Mutating a minibinder against a VRR-NUC domain-containing protein

The target is a VRR-NUC domain-containing protein.

Target sequence: MTYEELKEQHNSQSKRSNPKHEESKLQRSCVTWFRLQYPEYVLFAVPNGGYRNVKEAAIMKAEGVLAGVADLFLMLPRKGYSGMFIEMKYGLGKQSNEQIKFQTNSEEQGYKYVVANSLEGFMSEMNSYIR

Starting binder sequence: QSVIERFEKIRKEAMKVIKRVRESDDPEVSEEDKEEITSLQIELVKALVDLDDDPKDEKEQAKKIFRILRDLMQ

Co-folded model of the target and the binder:
Amino acid sequence: MTYEELKEQHNSQSKRSNPKHEESKLQRSCVTWFRLQYPEYVLFAVPNGGYRNVKEAAIMKAEGVLAGVADLFLMLPRKGYSGMFIEMKYGLGKQSNEQIKFQTNSEEQGYKYVVANSLEGFMSEMNSYIR
Amino acid sequence: QSVIERFEKIRKEAMKVIKRVRESDDPEVSEEDKEEITSLQIELVKALVDLDDDPKDEKEQAKKIFRILRDLMQ
Repeated sequence: MTYEELKEQHNSQSKRSNPKHEESKLQRSCVTWFRLQYPEYVLFAVPNGGYRNVKEAAIMKAEGVLAGVADLFLMLPRKGYSGMFIEMKYGLGKQSNEQIKFQTNSEEQGYKYVVANSLEGFMSEMNSYIR
Repeated sequence: QSVIERFEKIRKEAMKVIKRVRESDDPEVSEEDKEEITSLQIELVKALVDLDDDPKDEKEQAKKIFRILRDLMQ
């Protein structure tokens, strides 16, 4: 392995350790696994389009964007629930107050809500819910 | 054969193996076997995501993916 290859490997590892990038990689891993394991069911993401200023935030809110919505939704009724919301968290990440409020509201309306912080945990939640 | 076509072939093979493993979910399977199958599925998913992120080592990643697929078929 040459010095240039070591330098490139180090830069890739530093880039991969970024919390936002790691959470994205975790989410992509979970979605990849789900589509391989359960191709017959619909799992979709609720994209979070960050705003750049208060005018953008107001427009997005008027268009129906809701703070705290979970990252993923499994459109599959099971176990008495109307579907499952999944919030992705990496490492020691915790829910925001808006996410907790959304969780409470969704559970009151008969949805299952889970927080997944690993691929293994995500796999366990999906298998338990679907099987 | 384009990079996209090879990528799709690898994904199709992974889908076949995952389906076969799912259909063989036999209650006679030990907890050690279930843990091994789970570990191999996690390795497969990580390899597929790595291939999407950085395809520069496509041949090596494909070899790793197919090795994992063979292990899942036992």

Nothing here is measured: every structure and every outcome is a computed prediction.

The first candidate carries L48I, in helix 2 of the binder. The predicted binding call is essentially no change. Isoleucine keeps the size and hydrophobicity of leucine but branches closer to the backbone. Neither the starting design nor this candidate can be placed reliably on the target, so there are no contacts to compare. The starting design remains the baseline, the best design so far and the one on which each mutation is made.

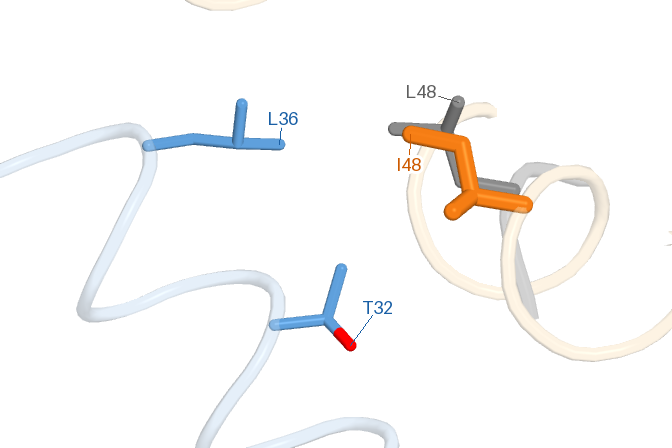
Binder mutation L48I, with the old side chain in gray, the new one in orange and target residues Thr32 and Leu36 in blue. Only one of the repeated predictions is pictured each time, with dashes for its possible hydrogen bonds; a bond that most other predictions lack is treated as absent in the text.

The next candidate makes M15Y in helix 1. In summary, predicted binding moves in neither direction. A flexible methionine becomes an aromatic ring with a hydroxyl, but the binder's position is uncertain both before and after, so neither side chain can be assigned a partner. The baseline keeps Met15.

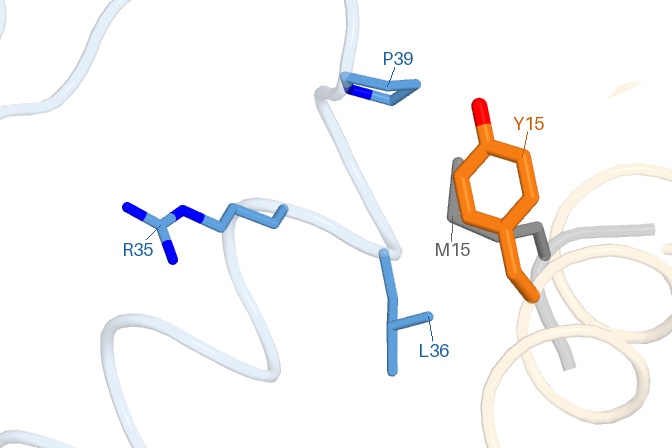
M15Y with target residues Arg35, Leu36 and Pro39.

At the same position, the summary for M15I is a neutral change in predicted binding. This side chain is compact, branched and purely hydrocarbon. The binder still has no well-defined place on the target, and the mutation is not carried forward.

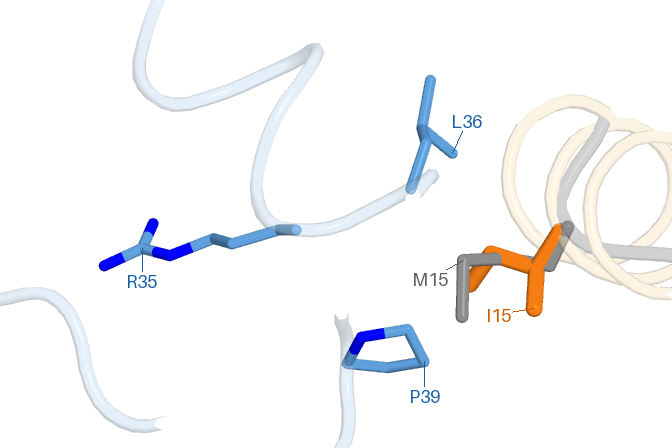
M15I with target residues Arg35, Leu36 and Pro39.

For M15F, the computed binding call is about level with the baseline. Phenylalanine offers the ring of tyrosine without the hydroxyl, and the docking stays unresolved. With flexible, branched and aromatic residues all faring alike, the shape of binder residue 15 does not seem to be what limits this design. Met15 stays.

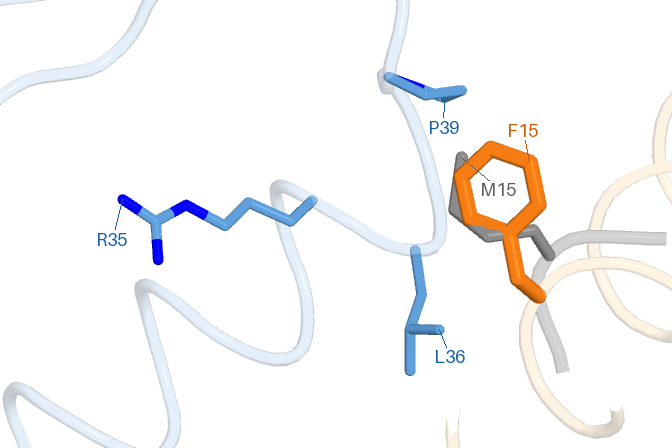
M15F with target residues Arg35, Leu36 and Pro39.

Next comes V45N, in helix 2. The direction of predicted binding is downward. A small hydrophobic side chain gives way to a polar amide, which is costly to bury and generally a poor fit in the middle of a helix. Either property could contribute, though without a dependable pose for either design the contacts cannot say. The baseline keeps Val45.

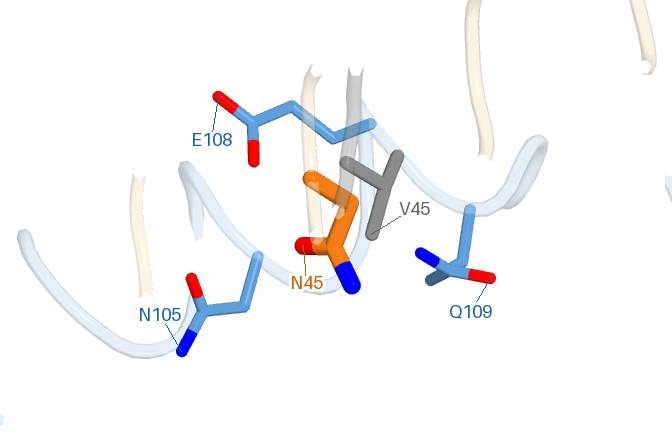
V45N, with the old binder laid onto the new pose and target residues Asn105, Glu108 and Gln109 drawn.

The summary for I42E, one turn earlier in helix 2, is a predicted setback. The mutation puts a negative charge where there was a hydrophobic side chain. Again neither design docks convincingly, but together with V45N the result suggests that this face of the helix is better left nonpolar. Ile42 stays.

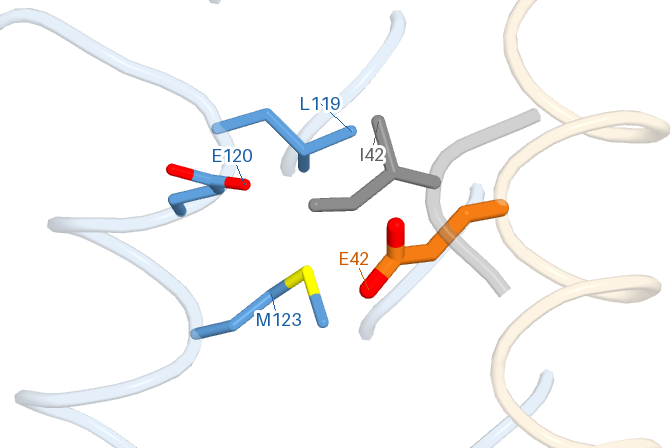
I42E with target residues Leu119, Glu120 and Met123.

The next candidate carries D33N, near the start of helix 2. The predicted binding call is a large gain. The binder now takes up a defined position on the target, yet its Asn33 makes no lasting contact there, so a direct interaction does not explain the result. Asparagine keeps roughly the shape of aspartate and drops the negative charge. Binder residues Glu31, Glu32, Glu35 and Glu36 surround the site, and one possible reading is that less repulsion in this acidic stretch steadies the helix. D33N is carried forward as the new baseline.

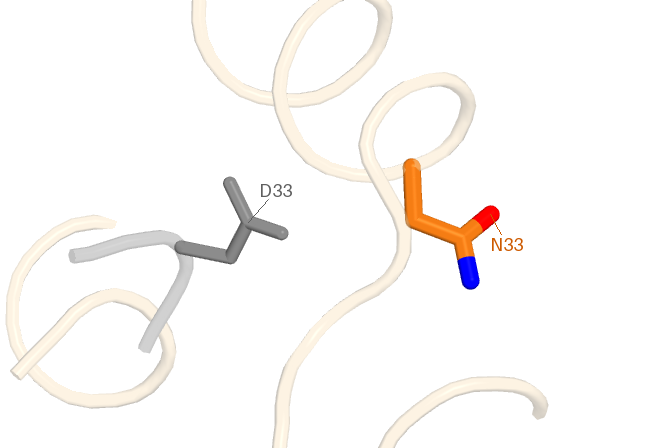
D33N, with the old binder laid onto the new pose and no target residue close enough to draw.

On this baseline, the next mutation is K9Y in helix 1. Predicted binding heads sharply downward. Neither the lysine nor the tyrosine holds a steady contact with the target, but the binder as a whole shifts. In helix 1, binder Ile18 now rests against target Leu36, and binder Arg22 lies against target Gln37 and hydrogen bonds to its backbone. In helix 3, binder Lys63 loses target Leu36, and binder Phe66 loses both Trp33 and Leu36 of the target.

The new helix 1 contacts apparently do not make up for the lost helix 3 packing, which points to the value of an aromatic ring covering that hydrophobic patch. Why a tyrosine at position 9 moves the binder is not evident from the contacts. The baseline keeps Lys9.

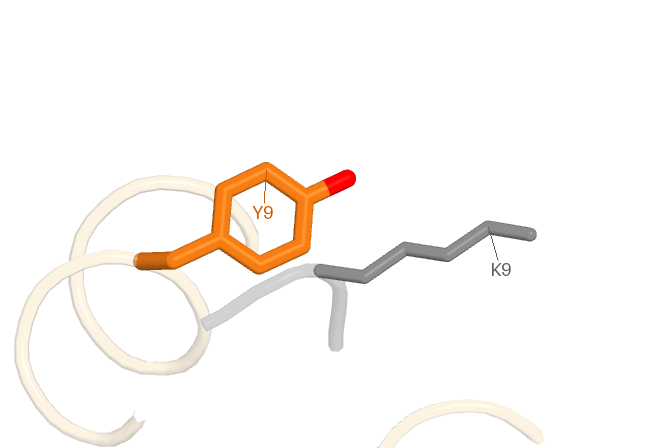
K9Y, with the old binder laid onto the new pose and no target residue near enough to show.

The summary for P55Y, in the loop between binder helices 2 and 3, is a predicted improvement. Neither proline nor tyrosine engages the target consistently, so the contacts leave this one unexplained. Proline restricts the backbone, and replacing it may let the loop arrange the two helices more comfortably, although the tyrosine ring could also play a part. The baseline now carries D33N and P55Y.

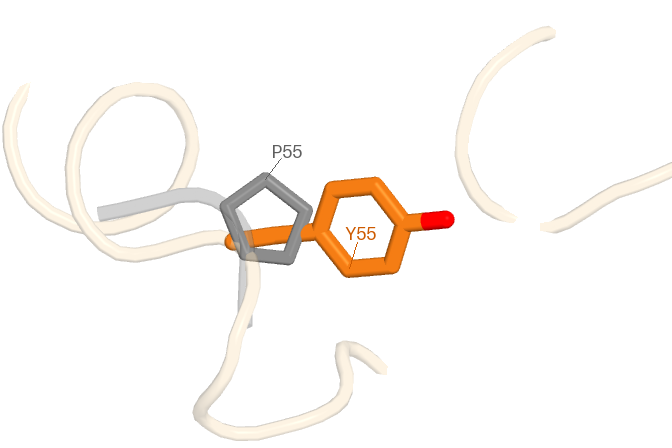
P55Y, with no target residue close enough to draw.

For R70T, in helix 3, the computed binding call is a loss. Binder Arg70 donates a hydrogen bond to the backbone of target Leu36 and lies along target Gln37. Threonine loses the hydrogen bond and only grazes Gln37. Reach is the likely reason: threonine has a donor of its own, but on a side chain far shorter than that of arginine. The baseline keeps Arg70.

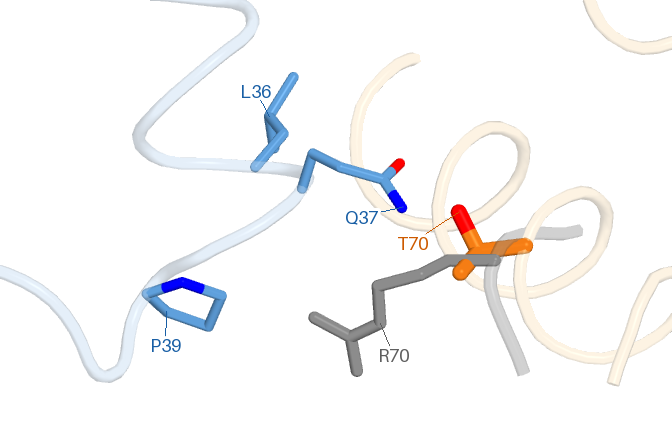
R70T with target residues Leu36, Gln37 and Pro39.

The next candidate makes V49I in helix 2. Predicted binding shows no clear movement up or down. Binder Val49 sits against target Arg28 and Ser29, and isoleucine keeps both while also reaching target Lys25. Lysine and arginine have hydrocarbon stems that a nonpolar residue can lean on, but they are flexible and often exposed, which may be why the added contact brings no evident benefit. Val49 stays.

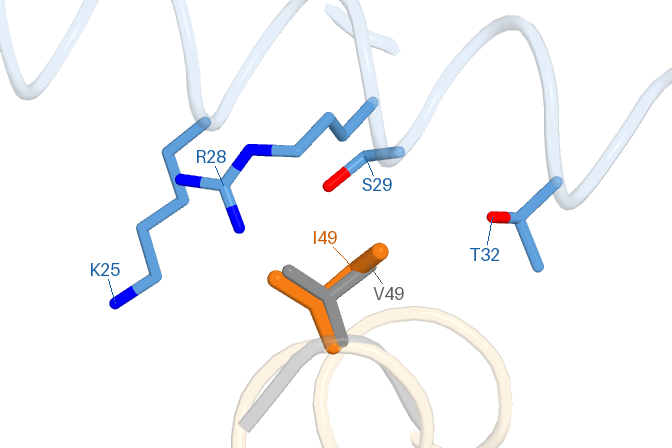
V49I, with the old binder laid onto the new pose and target residues Lys25, Arg28, Ser29 and Thr32 drawn.

The summary for E43Q, also in helix 2, is a neutral change in expected binding. Binder residue 43 has no stable partner on the target as either the acid or the amide. Like D33N, this mutation removes a negative charge with little change in shape, so the earlier gain probably reflects something particular to position 33 more than the overall charge of the binder. The baseline keeps Glu43.

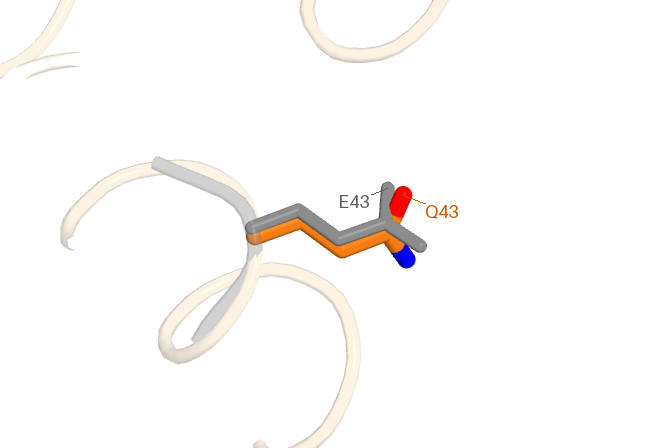
E43Q, with no target residue near enough to show.

L48I comes up again, this time alongside D33N and P55Y. The predicted binding call is no real change. With the binder now placed, its Leu48 can be seen to pack against target Thr32, and isoleucine does the same. Threonine offers a methyl group for nonpolar contact, and either isomer seems able to make use of it. Leu48 stays.

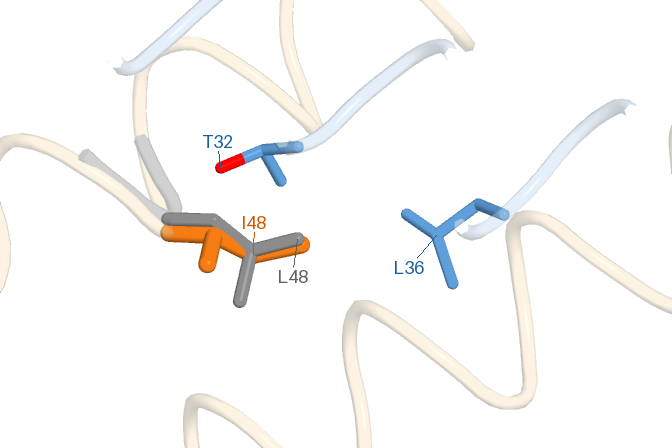
L48I, with the old binder laid onto the new pose and target residues Thr32 and Leu36 drawn.

Next is K63M, in helix 3. The direction of modelled binding is flat. Binder Lys63 leans on target Leu36, and methionine preserves that contact. Both side chains are long and unbranched, so the lysine probably contributes through its hydrocarbon portion, with little need for the positive charge. The baseline keeps Lys63.

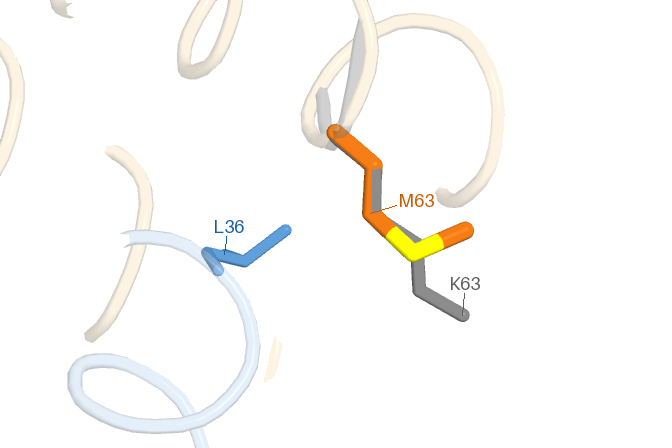
K63M with target residue Leu36.

Back in helix 2, the summary for L48Q is a setback in predicted binding. Where binder Leu48 packs against target Thr32, glutamine makes only glancing contact with target Thr32 and Leu36. Glutamine is similar in size to leucine, but its amide prefers water or a hydrogen-bonding partner. Since isoleucine is tolerated here and glutamine is not, hydrophobic character appears to matter more than the exact branching. The mutation is dropped.

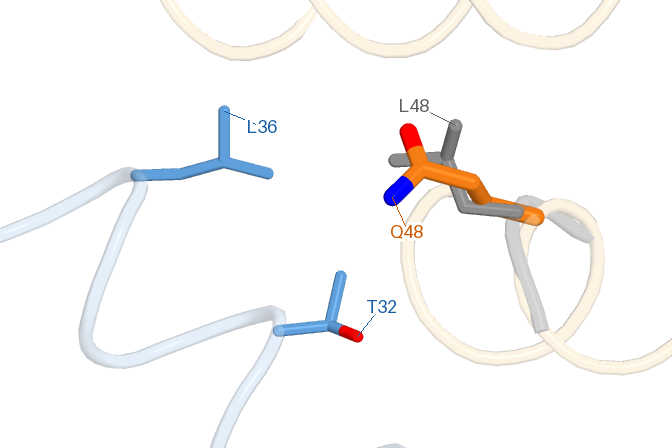
L48Q with target residues Thr32 and Leu36.

For I42V, in helix 2, the computed binding call is roughly unchanged. Binder Ile42 nestles against target Leu119, Glu120 and Met123, and valine, one carbon smaller, touches the same residues. The leucine and methionine make this a largely hydrophobic patch that seems to accept either side chain. That also offers a possible reason for the earlier loss with I42E, which in this pose would put a carboxylate against nonpolar residues and beside the like charge of target Glu120. Ile42 stays.

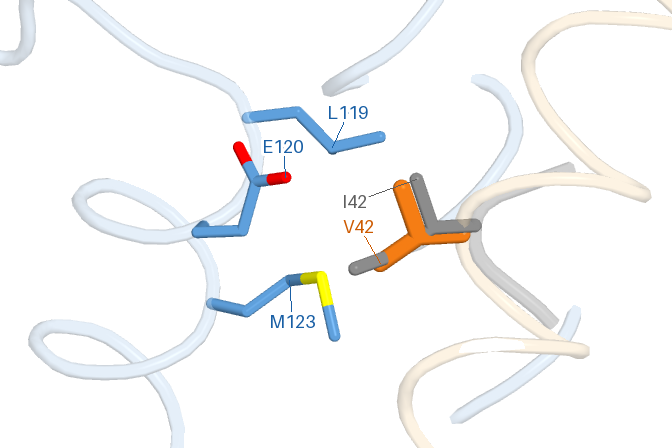
I42V with target residues Leu119, Glu120 and Met123.

The best design overall is the starting binder with D33N and P55Y. Its predicted binding is far better than that of the start, and its interface is modelled with confidence.

Final binder sequence: QSVIERFEKIRKEAMKVIKRVRESDDPEVSEENKEEITSLQIELVKALVDLDDDYKDEKEQAKKIFRILRDLMQ

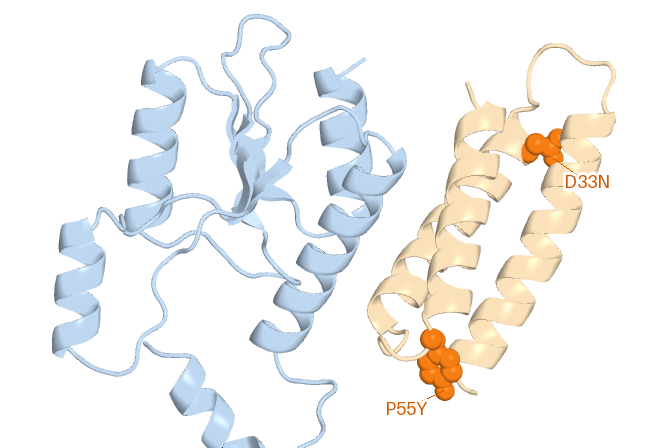
The whole final complex, with the target in pale blue, the binder in pale orange and the side chains from D33N and P55Y as orange spheres.

The predictions favor a binder that lays helices 2 and 3 across two helical stretches of the target, one running from Lys25 to Gln37 and the other bearing Leu119, Glu120 and Met123. Helix 2 supplies a stripe of aliphatic side chains. Binder Ile42 covers target Leu119, Glu120 and Met123, while binder Val45 sits among target Ser29, Thr32, Trp33 and Leu119. Binder Leu48 meets target Thr32, and binder Val49 meets target Arg28 and Ser29. Conservative swaps at 42, 48 and 49 are tolerated without predicted gain, whereas the polar or charged replacements tried at 42, 45 and 48 all do worse. At the end of the stripe, binder Asp50 forms a salt bridge with target Lys25, which suggests keeping an acid there, though no candidate tests it.

On helix 3, the predictions favor a long side chain at 63, either lysine or methionine, against target Leu36. They favor arginine at 70, where it reaches the target backbone at Leu36. Between these, the ring of binder Phe66 covers target Trp33, Leu36 and Gln37, although its importance is inferred from the modelled poses and is not tested by mutation.

Away from the interface, the favored binder residues are Asn33, Tyr55 and the original Lys9. None holds a steady target contact, yet both predicted gains and the steepest predicted loss arise at these positions, so residues outside the contact surface deserve attention too. The changes to avoid are polar groups in the helix 2 stripe, a short side chain such as threonine at 70, and tyrosine at 9, which comes with a shifted pose and the loss of helix 3 packing on target Trp33 and Leu36.